Variants of a minibinder against a DUF2513 domain-containing protein

The target is a DUF2513 domain-containing protein from Enterobacterales.

Target sequence: MRIDFEELKRILTIFLDSKDSFITLGDLGFATATGEDEQRLIFHTLLLVENGLISNWRLLTRDPCSIGFVYRGMNIEWRKVPIRLTQDGHDFAMALNRNAVMERIKRELADAPFDLVKDVSKQWLTKLIRDKIGIQ

Starting binder sequence: SDYVEVELSILLEDYENGNPSAFFAFLVMLLGKMLEKFEEAGLIPEGFEVLDDEIGEKIAENHEIEAEIEETDDEVTYIIRFYPQ

Predicted structure:
């Protein structure tokens, strides 16, 4: 599944707009999502979790079970666990909401699955910083 | 010193393994921090809102860029400095 930037922004906006200190996976849409919508939600939420952008109330990150995901055979289910954005999660959300960042990311990753992002190595990232951020 | 500095870290495991998801998140945050620091320093050109993706090109034209990379047991940290030309 390709990264859907609008789905990422939608999920992050739910955290940002909440008046509560914590929400649950249900508030992101897991309470009602089925089929393709559920798969898109799982993919993008797990992307945020694996990068330490979401934590539970004990500030545990990078672990789907600690965020409320439950693996039951062939299905992924969820529990009501209090979750929040980490500081990195807030920084990521604010950055992704900047159109200049979004357009540059789209251009660098245009039509590319995560397979092309595998070319994002130590050398590519260092080169991007030297050449592409300071570009041309 | 009149340079702009950005510092950002990635987990050593993600860096060593080339984890695409981690590099994507790192790139998003790096670009966001760069723009934030330039805005705070008053270096975003008038008429080049955060909605204009040409800002990176203008920064490159007007700055010398240095990058320092530090590894610890757990993280790789990039320290990037933008010096006015």
């Amino acid at each position: 599944m390709r990264i859907d930037f609008e789905e990422l922004k939608r999920i992050l906006t739910i955290f940002l707009d909440s008046k509560d200190s914590f929400i649950t996976l249900g508030d992101l849409g897991f309470a009602t999502a089925t089929g393709e919508d559920e798969q898109r939600l799982i993919f993008h939420t797990l992307l945020l979790v694996e990068n330490g952008l979401i934590s539970n109330w004990r500030l545990l990150t990078r672990d789907p079970c600690s965020i409320g995901f439950v693996y039951r055979g062939m299905n992924i289910e969820w529990r009501k666990v209090p979750i929040r954005l980490t500081q990195d999660g807030h920084d990521f959300a604010m950055a992704l909401n900047r159109n200049a960042v979004m357009e540059r990311i789209k251009r660098e990753l245009a039509d590319a699955p995560f397979d092309l992002v595998k070319d994002v190595s130590k050398q590519w990232l260092t080169k991007l910083i030297r050449d592409k951020i300071g570009i041309q | 010193s009149d340079y702009v500095e950005v510092e950002l870290s990635i987990l050593l495991e993600d860096y060593e393994n080339g984890n695409p998801s981690a590099f994507f998140a790192f790139l998003v945050m790096l670009l966001g921090k760069m723009l934030e620091k330039f805005e705070e320093a008053g270096l975003i050109p008038e008429g080049f809102e955060v909605l204009d993706d040409e800002i990176g090109e203008k920064i490159a034209e007007n700055h010398e860029i240095e990058a320092e990379i530090e590894e610890t047991d757990d993280e790789v940290t990039y320290i990037i400095r933008f010096y006015p030309q």

All structures and binding outcomes here are computed predictions, with no measurements behind them.

What does D14S+E57W do to the starting binder? The mutant ranks far lower. In the binder, D14 in helix 1 only grazes target R62, and E57 in helix 3 has no lasting partner. The mutant cannot be placed reliably on the target, and those sparse contacts do not explain why.

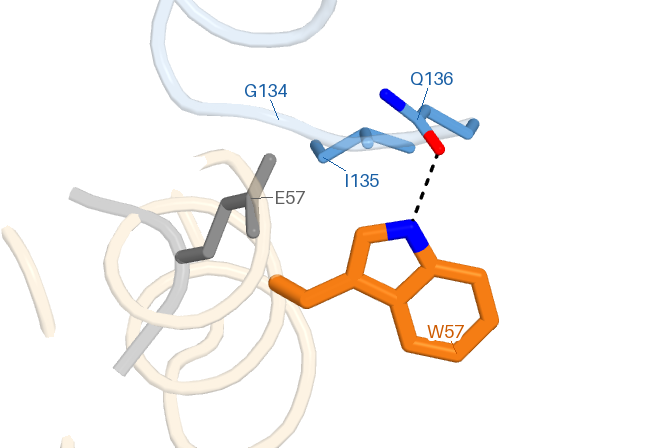
E57W near target G134, I135 and Q136, with the old side chain in gray, the new one in orange and target residues in blue. Each close-up shows one of several predicted models, with close polar atoms joined by dashes; a bond that most other predictions lack is treated as absent in the text.

How does L30F+D52A fare? Computed binding goes down sharply, leaving no dependable pose. Binder L30 in helix 2 rests against target I129 and I133, while loop residue D52 skims target A100. A phenyl ring may be too bulky for the leucine's place, though the lost aspartate could also matter.

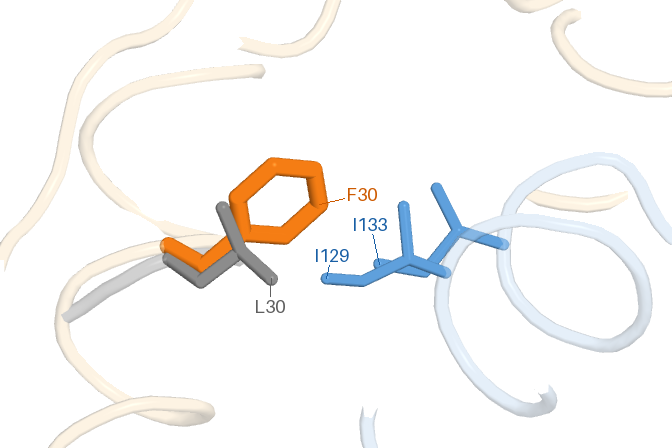
L30F beside target I129 and I133, with the mutant overlaid on the parent pose.

Where does M29N+L51F rank? It falls far below the parent sequence. Binder M29 in helix 2 lies against target D88 and F92, and the binder's loop backbone at L51 hydrogen-bonds to target N99. Short, polar asparagine would probably cover the target's aromatic ring poorly, but the mutant's placement is uncertain and either edit could be responsible.

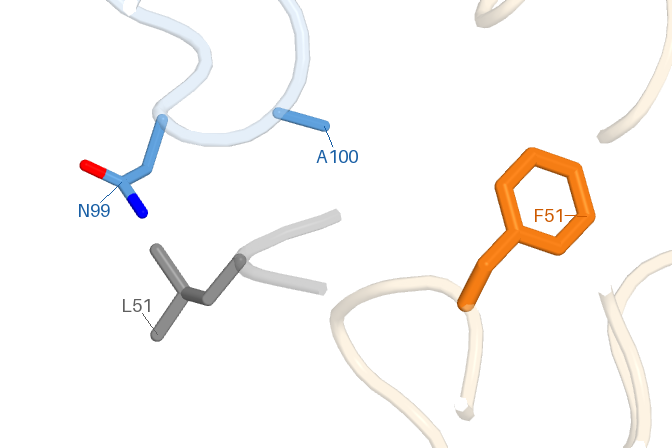
L51F near target N99 and A100, with the mutant overlaid on the parent pose.

What happens with G18I+A25Q? The pair is predicted to weaken binding greatly, and no convincing complex emerges. Binder G18 sits in a loop just within reach of target V120, and A25 in helix 2 meets target N51 and F92. Both edits add bulk, which might strain the loop or crowd the helix face.

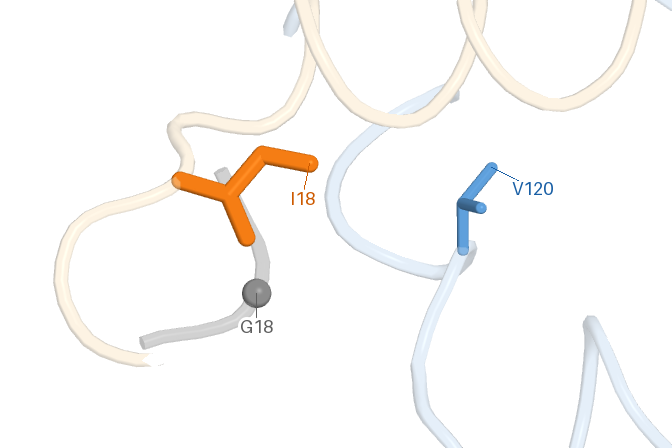
G18I near target V120, with the mutant overlaid on the parent pose.

How does F24V+V28L compare? It is far inferior by the score. From binder helix 2, F24 reaches a hydrophobic pocket formed by target I3, F5, L8, L47, F92, I105 and L109, while V28 meets target F92, A95, L96 and I105. Valine may underfill the pocket and leucine overfill the neighboring site, though there is no trustworthy pose to confirm either idea.

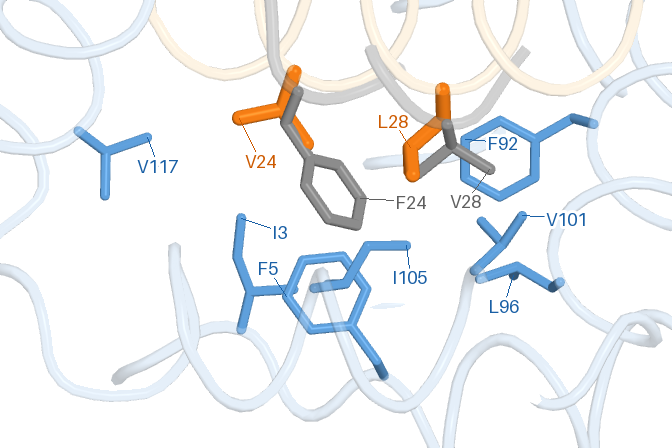
F24V+V28L among target I3, F5, F92, L96, V101, I105 and V117.

What comes of L51Q+A60N? The mutant ranks higher and becomes the parent sequence. In the binder loop, Q51 rests against target N99 in place of the earlier backbone hydrogen bond. In helix 3, N60 keeps alanine's contacts with target G134 and I135 and also reaches Q136. Wider coverage of the target's tail may help, although binder D53 loses its salt bridge to target R107 and neither edit is tested alone.

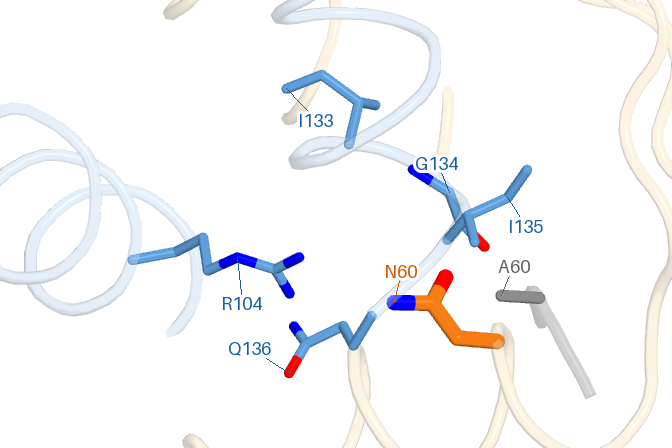
A60N with target R104, I133, G134, I135 and Q136.

What is the effect of L27I+E36D+D53M? Computed binding goes down. In binder helix 2, I27 keeps target L125 and L128 but trades F114 for W124, and binder D36 turns a glancing contact with target R98 into a salt bridge. Binder position 53 touches target E103 either way. Isoleucine's branching near the backbone may suit the helix less well, but the contacts single out no cause.

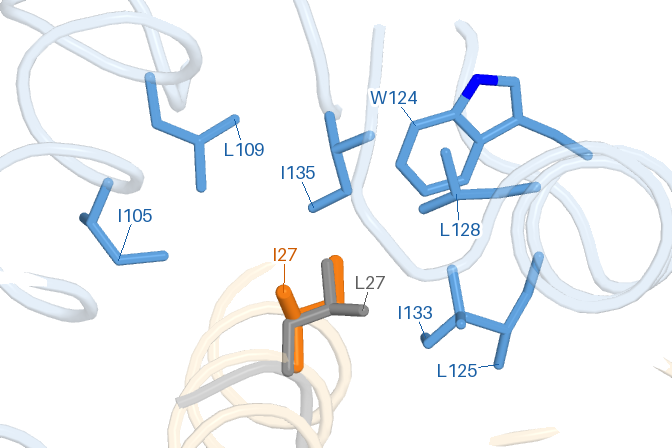
L27I among target I105, L109, W124, L125, L128, I133 and I135.

How does the binder respond to F23H+F24Y+E36D? It ranks far lower and has no reliable docked position. In the parent sequence, F23 lies against target V120, S121, W124 and L125, binder F24 fills the hydrophobic pocket, and E36 brushes target R98. Both new rings bring polar groups to largely nonpolar surroundings, where burying them is plausibly costly.

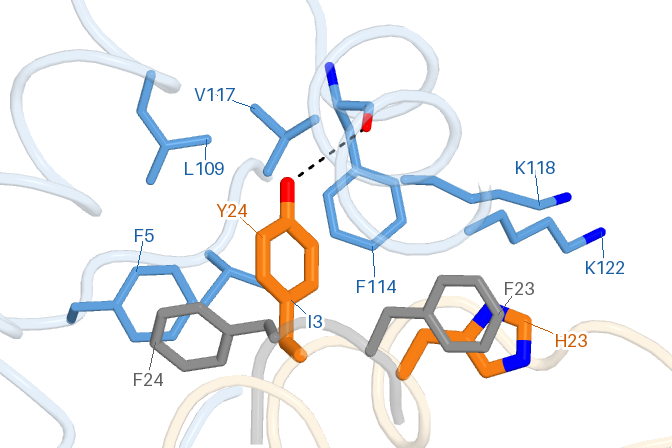
F23H+F24Y with target I3, F5, L109, F114, V117, K118 and K122.

What does G56L do? It is predicted to strengthen binding and is carried forward. Glycine in binder helix 3 hardly reaches target R104, whereas leucine lies against both A100 and R104. The gain belongs to this one edit, perhaps because leucine covers the alanine and the arginine's hydrocarbon stem, or because it favors a helix more than glycine does.

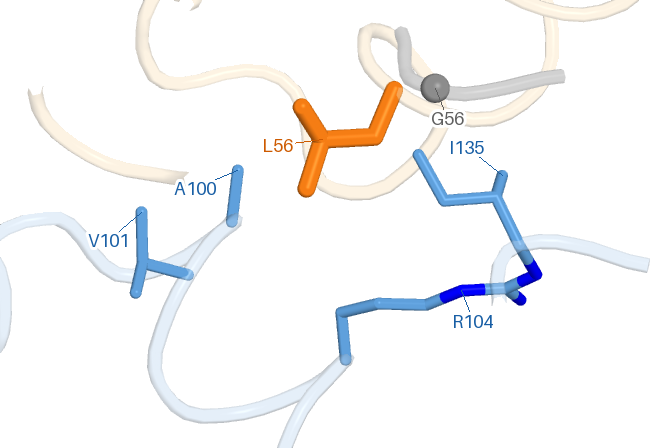
G56L beside target A100, V101, R104 and I135.

Where does L12R rank? It is about level with the parent sequence, which stays. Neither side chain at this site in binder helix 1 makes a persistent target contact, which probably explains why the added charge is tolerated.

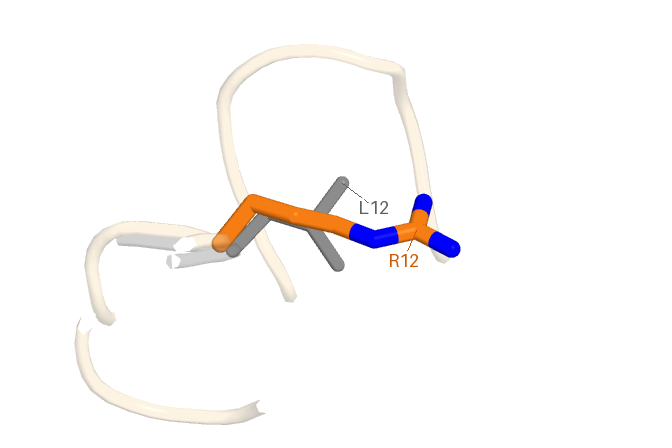
L12R, with no target residue close enough to draw.

How does P20Y+M29K turn out? It is far inferior by the score. At the start of binder helix 2, proline touches target F114, V117 and V120; tyrosine keeps only F114 and adds L109. Binder K29 forms a salt bridge with target D88 and stays on F92 but leaves D91. The salt bridge from binder E16 to target K122 also disappears. The helix may sit less well, and the new charge pair does not rescue it.

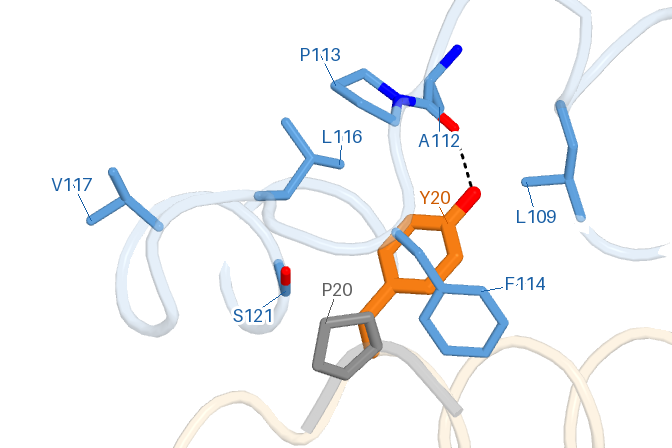
P20Y near target L109, A112, P113, F114, L116, V117 and S121.

What follows from L11D+L31G? The pair is predicted to weaken binding. In binder strand 1, D11 gives up leucine's contact with target R62. In helix 2, L31 covers target V101, R104, I105 and I133, whereas glycine scarcely reaches V101. Lost nonpolar packing is a likely cause, and glycine may also loosen the helix.

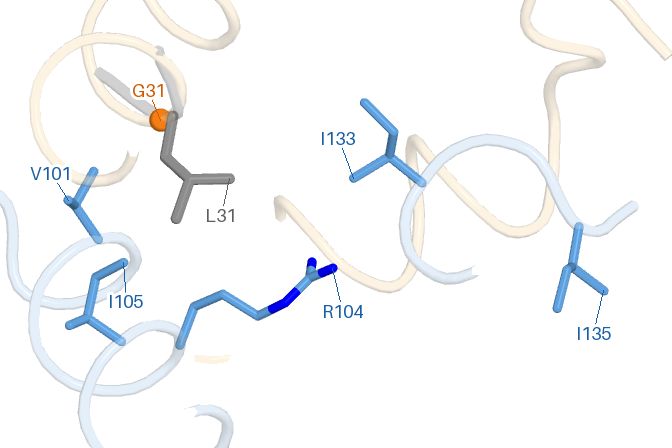
L31G with target V101, R104, I105, I133 and I135.

How does A67L compare? Computed binding is essentially unchanged, and the parent sequence stays. In binder strand 2, a backbone hydrogen bond to target R130 gives way to packing against the same residue. Binder Y15 gains target L125 while binder I80 loses target I129, among other shifts, so the changes may cancel.

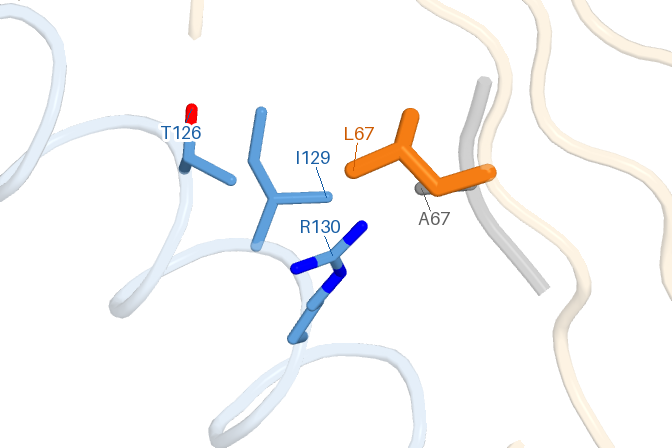
A67L beside target T126, I129 and R130.

What is the effect of F23L? The mutant ranks lower. Leucine in binder helix 2 still meets target V120, W124 and L125 but no longer reaches S121. Nearby, binder P20 loses target V120 and binder L27 loses target L125. A new salt bridge from binder E71 to target K122 does not make up the difference, suggesting that the broad phenyl ring helps seat this end of the helix.

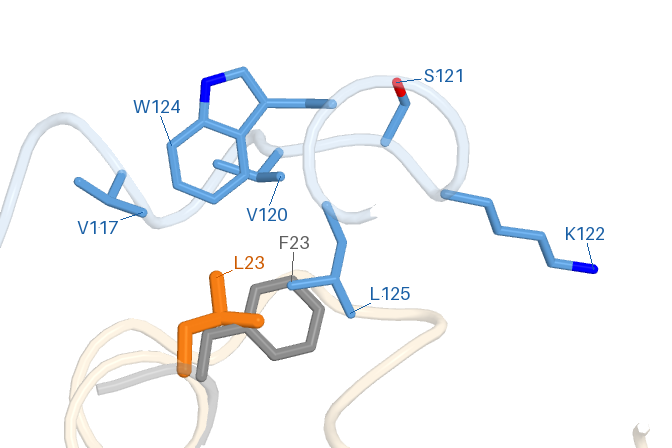
F23L among target V117, V120, S121, K122, W124 and L125.

What happens with A25V+F48L? The mutant is superior by the score, and both edits join the parent sequence. Binder V25 retains target N51 and F92 and adds L53, while binder loop position 48 has no stable target contact before or after. A compact nonpolar group may fill space that suits the longer, polar glutamine poorly, but both position 25 variants come with a second edit.

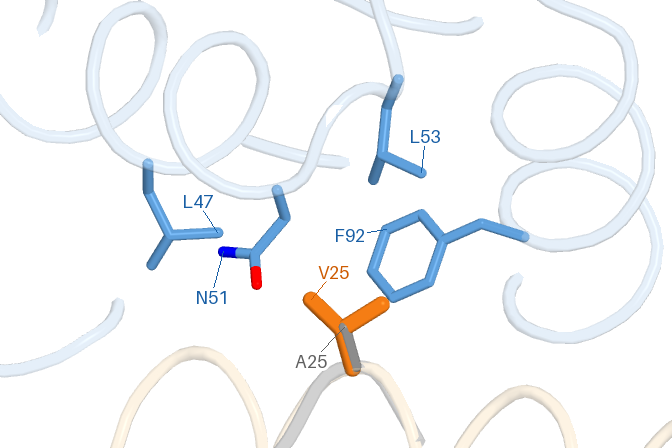
A25V with target L47, N51, L53 and F92.

How does L27Y+Q51E fare? It roughly ties with the parent sequence and is not kept. Binder Y27 holds on to target L128 but exchanges W124 and L125 for I105, which binder L31 loses. In the binder loop, Q51 only skirts target N97 through A100, whereas E51 settles against N99. The contacts seem to be redistributed with little net effect.

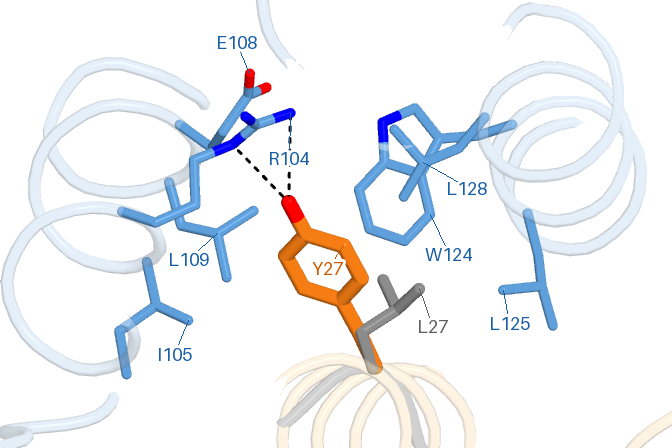
L27Y among target R104, I105, E108, L109, W124, L125 and L128.

What does A67L do now that the parent sequence carries V25 and L48? Predicted binding again holds about steady, and the edit is left out. The leucine once more rests on target R130 in place of the backbone hydrogen bond. Binder Y15 picks up target L125 and binder Y78 loses its packing against target T126, apparently an even trade.

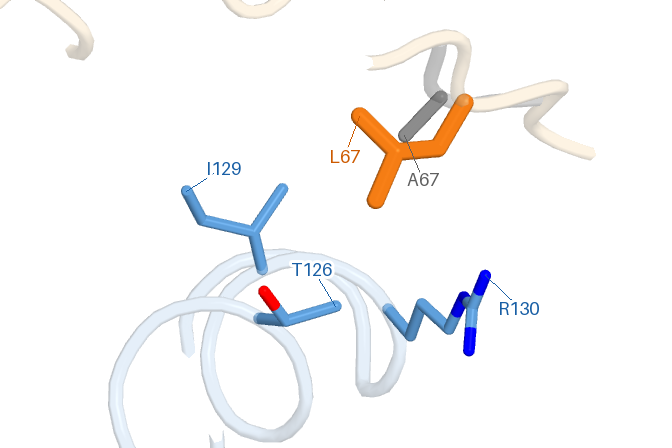
A67L near target T126, I129 and R130.

What comes of E36D+Q51L+A67L? Computed binding goes up, and all three edits enter the parent sequence. Binder D36 forms a salt bridge with target R98, the restored L51 hydrogen-bonds through its backbone to target R104, and L67 lies against target R130. The backbone of binder E49 also bonds to target N99, although binder L56 leaves target A100 and R104. Since A67L alone is neutral, the gain may come from the salt bridge, the resettled loop or the combination. The earlier losses involving E36D may reflect its companion edits.

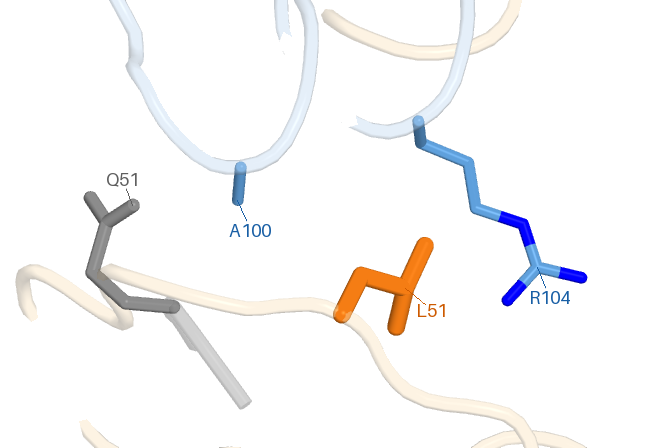
Q51L near target A100 and R104, with the parent binder overlaid on the new pose.

Where does M29L+D36E rank? It is about equal by the score, so the parent sequence stays. Binder L29 keeps target F92 and shifts from D88 to D91, while binder E36 gives up the salt bridge and only grazes target R98. Either that bridge matters little by itself or the leucine offsets its loss.

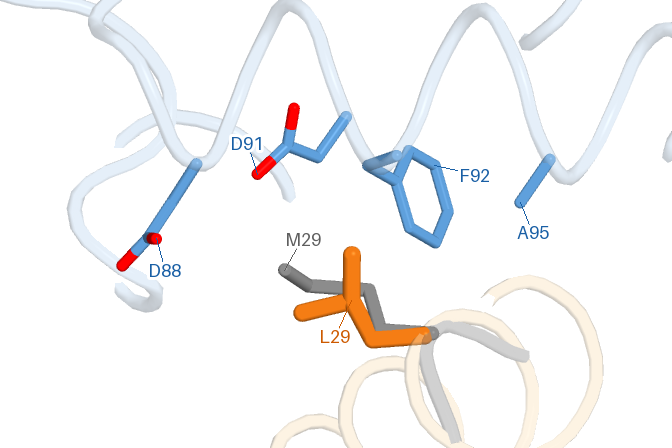
M29L beside target D88, D91, F92 and A95.

The best design overall is the E36D+Q51L+A67L mutant, which ranks far higher than the start and has a confidently predicted interface. With position 51 back to leucine, it differs from the start by A25V+E36D+F48L+G56L+A60N+A67L.

Final binder sequence: SDYVEVELSILLEDYENGNPSAFFVFLVMLLGKMLDKFEEAGLIPEGLEVLDDEILEKINENHEIELEIEETDDEVTYIIRFYPQ

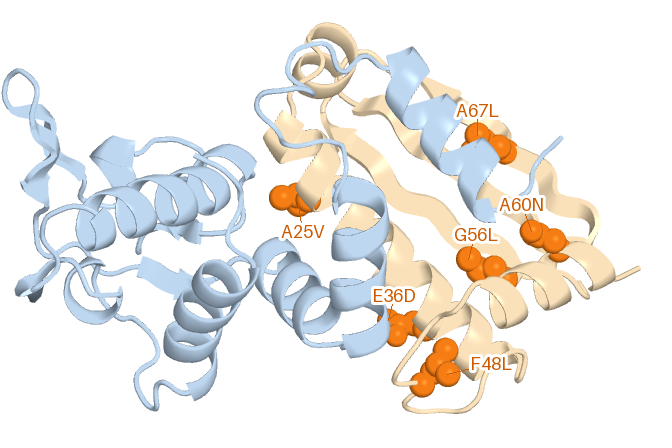
The final complex, with the target in pale blue, the binder in pale orange and side chains that differ from the start as orange spheres.

Against this target, the predictions favor a largely nonpolar face on binder helix 2. Phenylalanine suits position 23, against target V120, W124 and L125, and position 24, in the pocket around target F5, L8 and F92. Compact valines at binder positions 25 and 28, with methionine or leucine at 29, cover target F92. Binder leucines 27, 30 and 31 extend the packing over target L125, I129 and I105, and binder P20 fits beside target F114.

Around that face, the favored design pairs binder S21 with target E50 and N51, binder E16 with target K122, and binder D36 and E39 with target R98. In binder helix 3, leucine is preferred to glycine at 56, while asparagine at 60 is supported only as part of a pair of edits.

The predictions argue against shrinking binder F23. With less certainty, because the edits come in groups, they also disfavor smaller side chains at 24 and 31, polar ones at 23, 24, 25 and 29, and extra bulk at 20, 28 and 30. In these models, an added salt bridge at the edge does not compensate for disturbed packing along the central helix.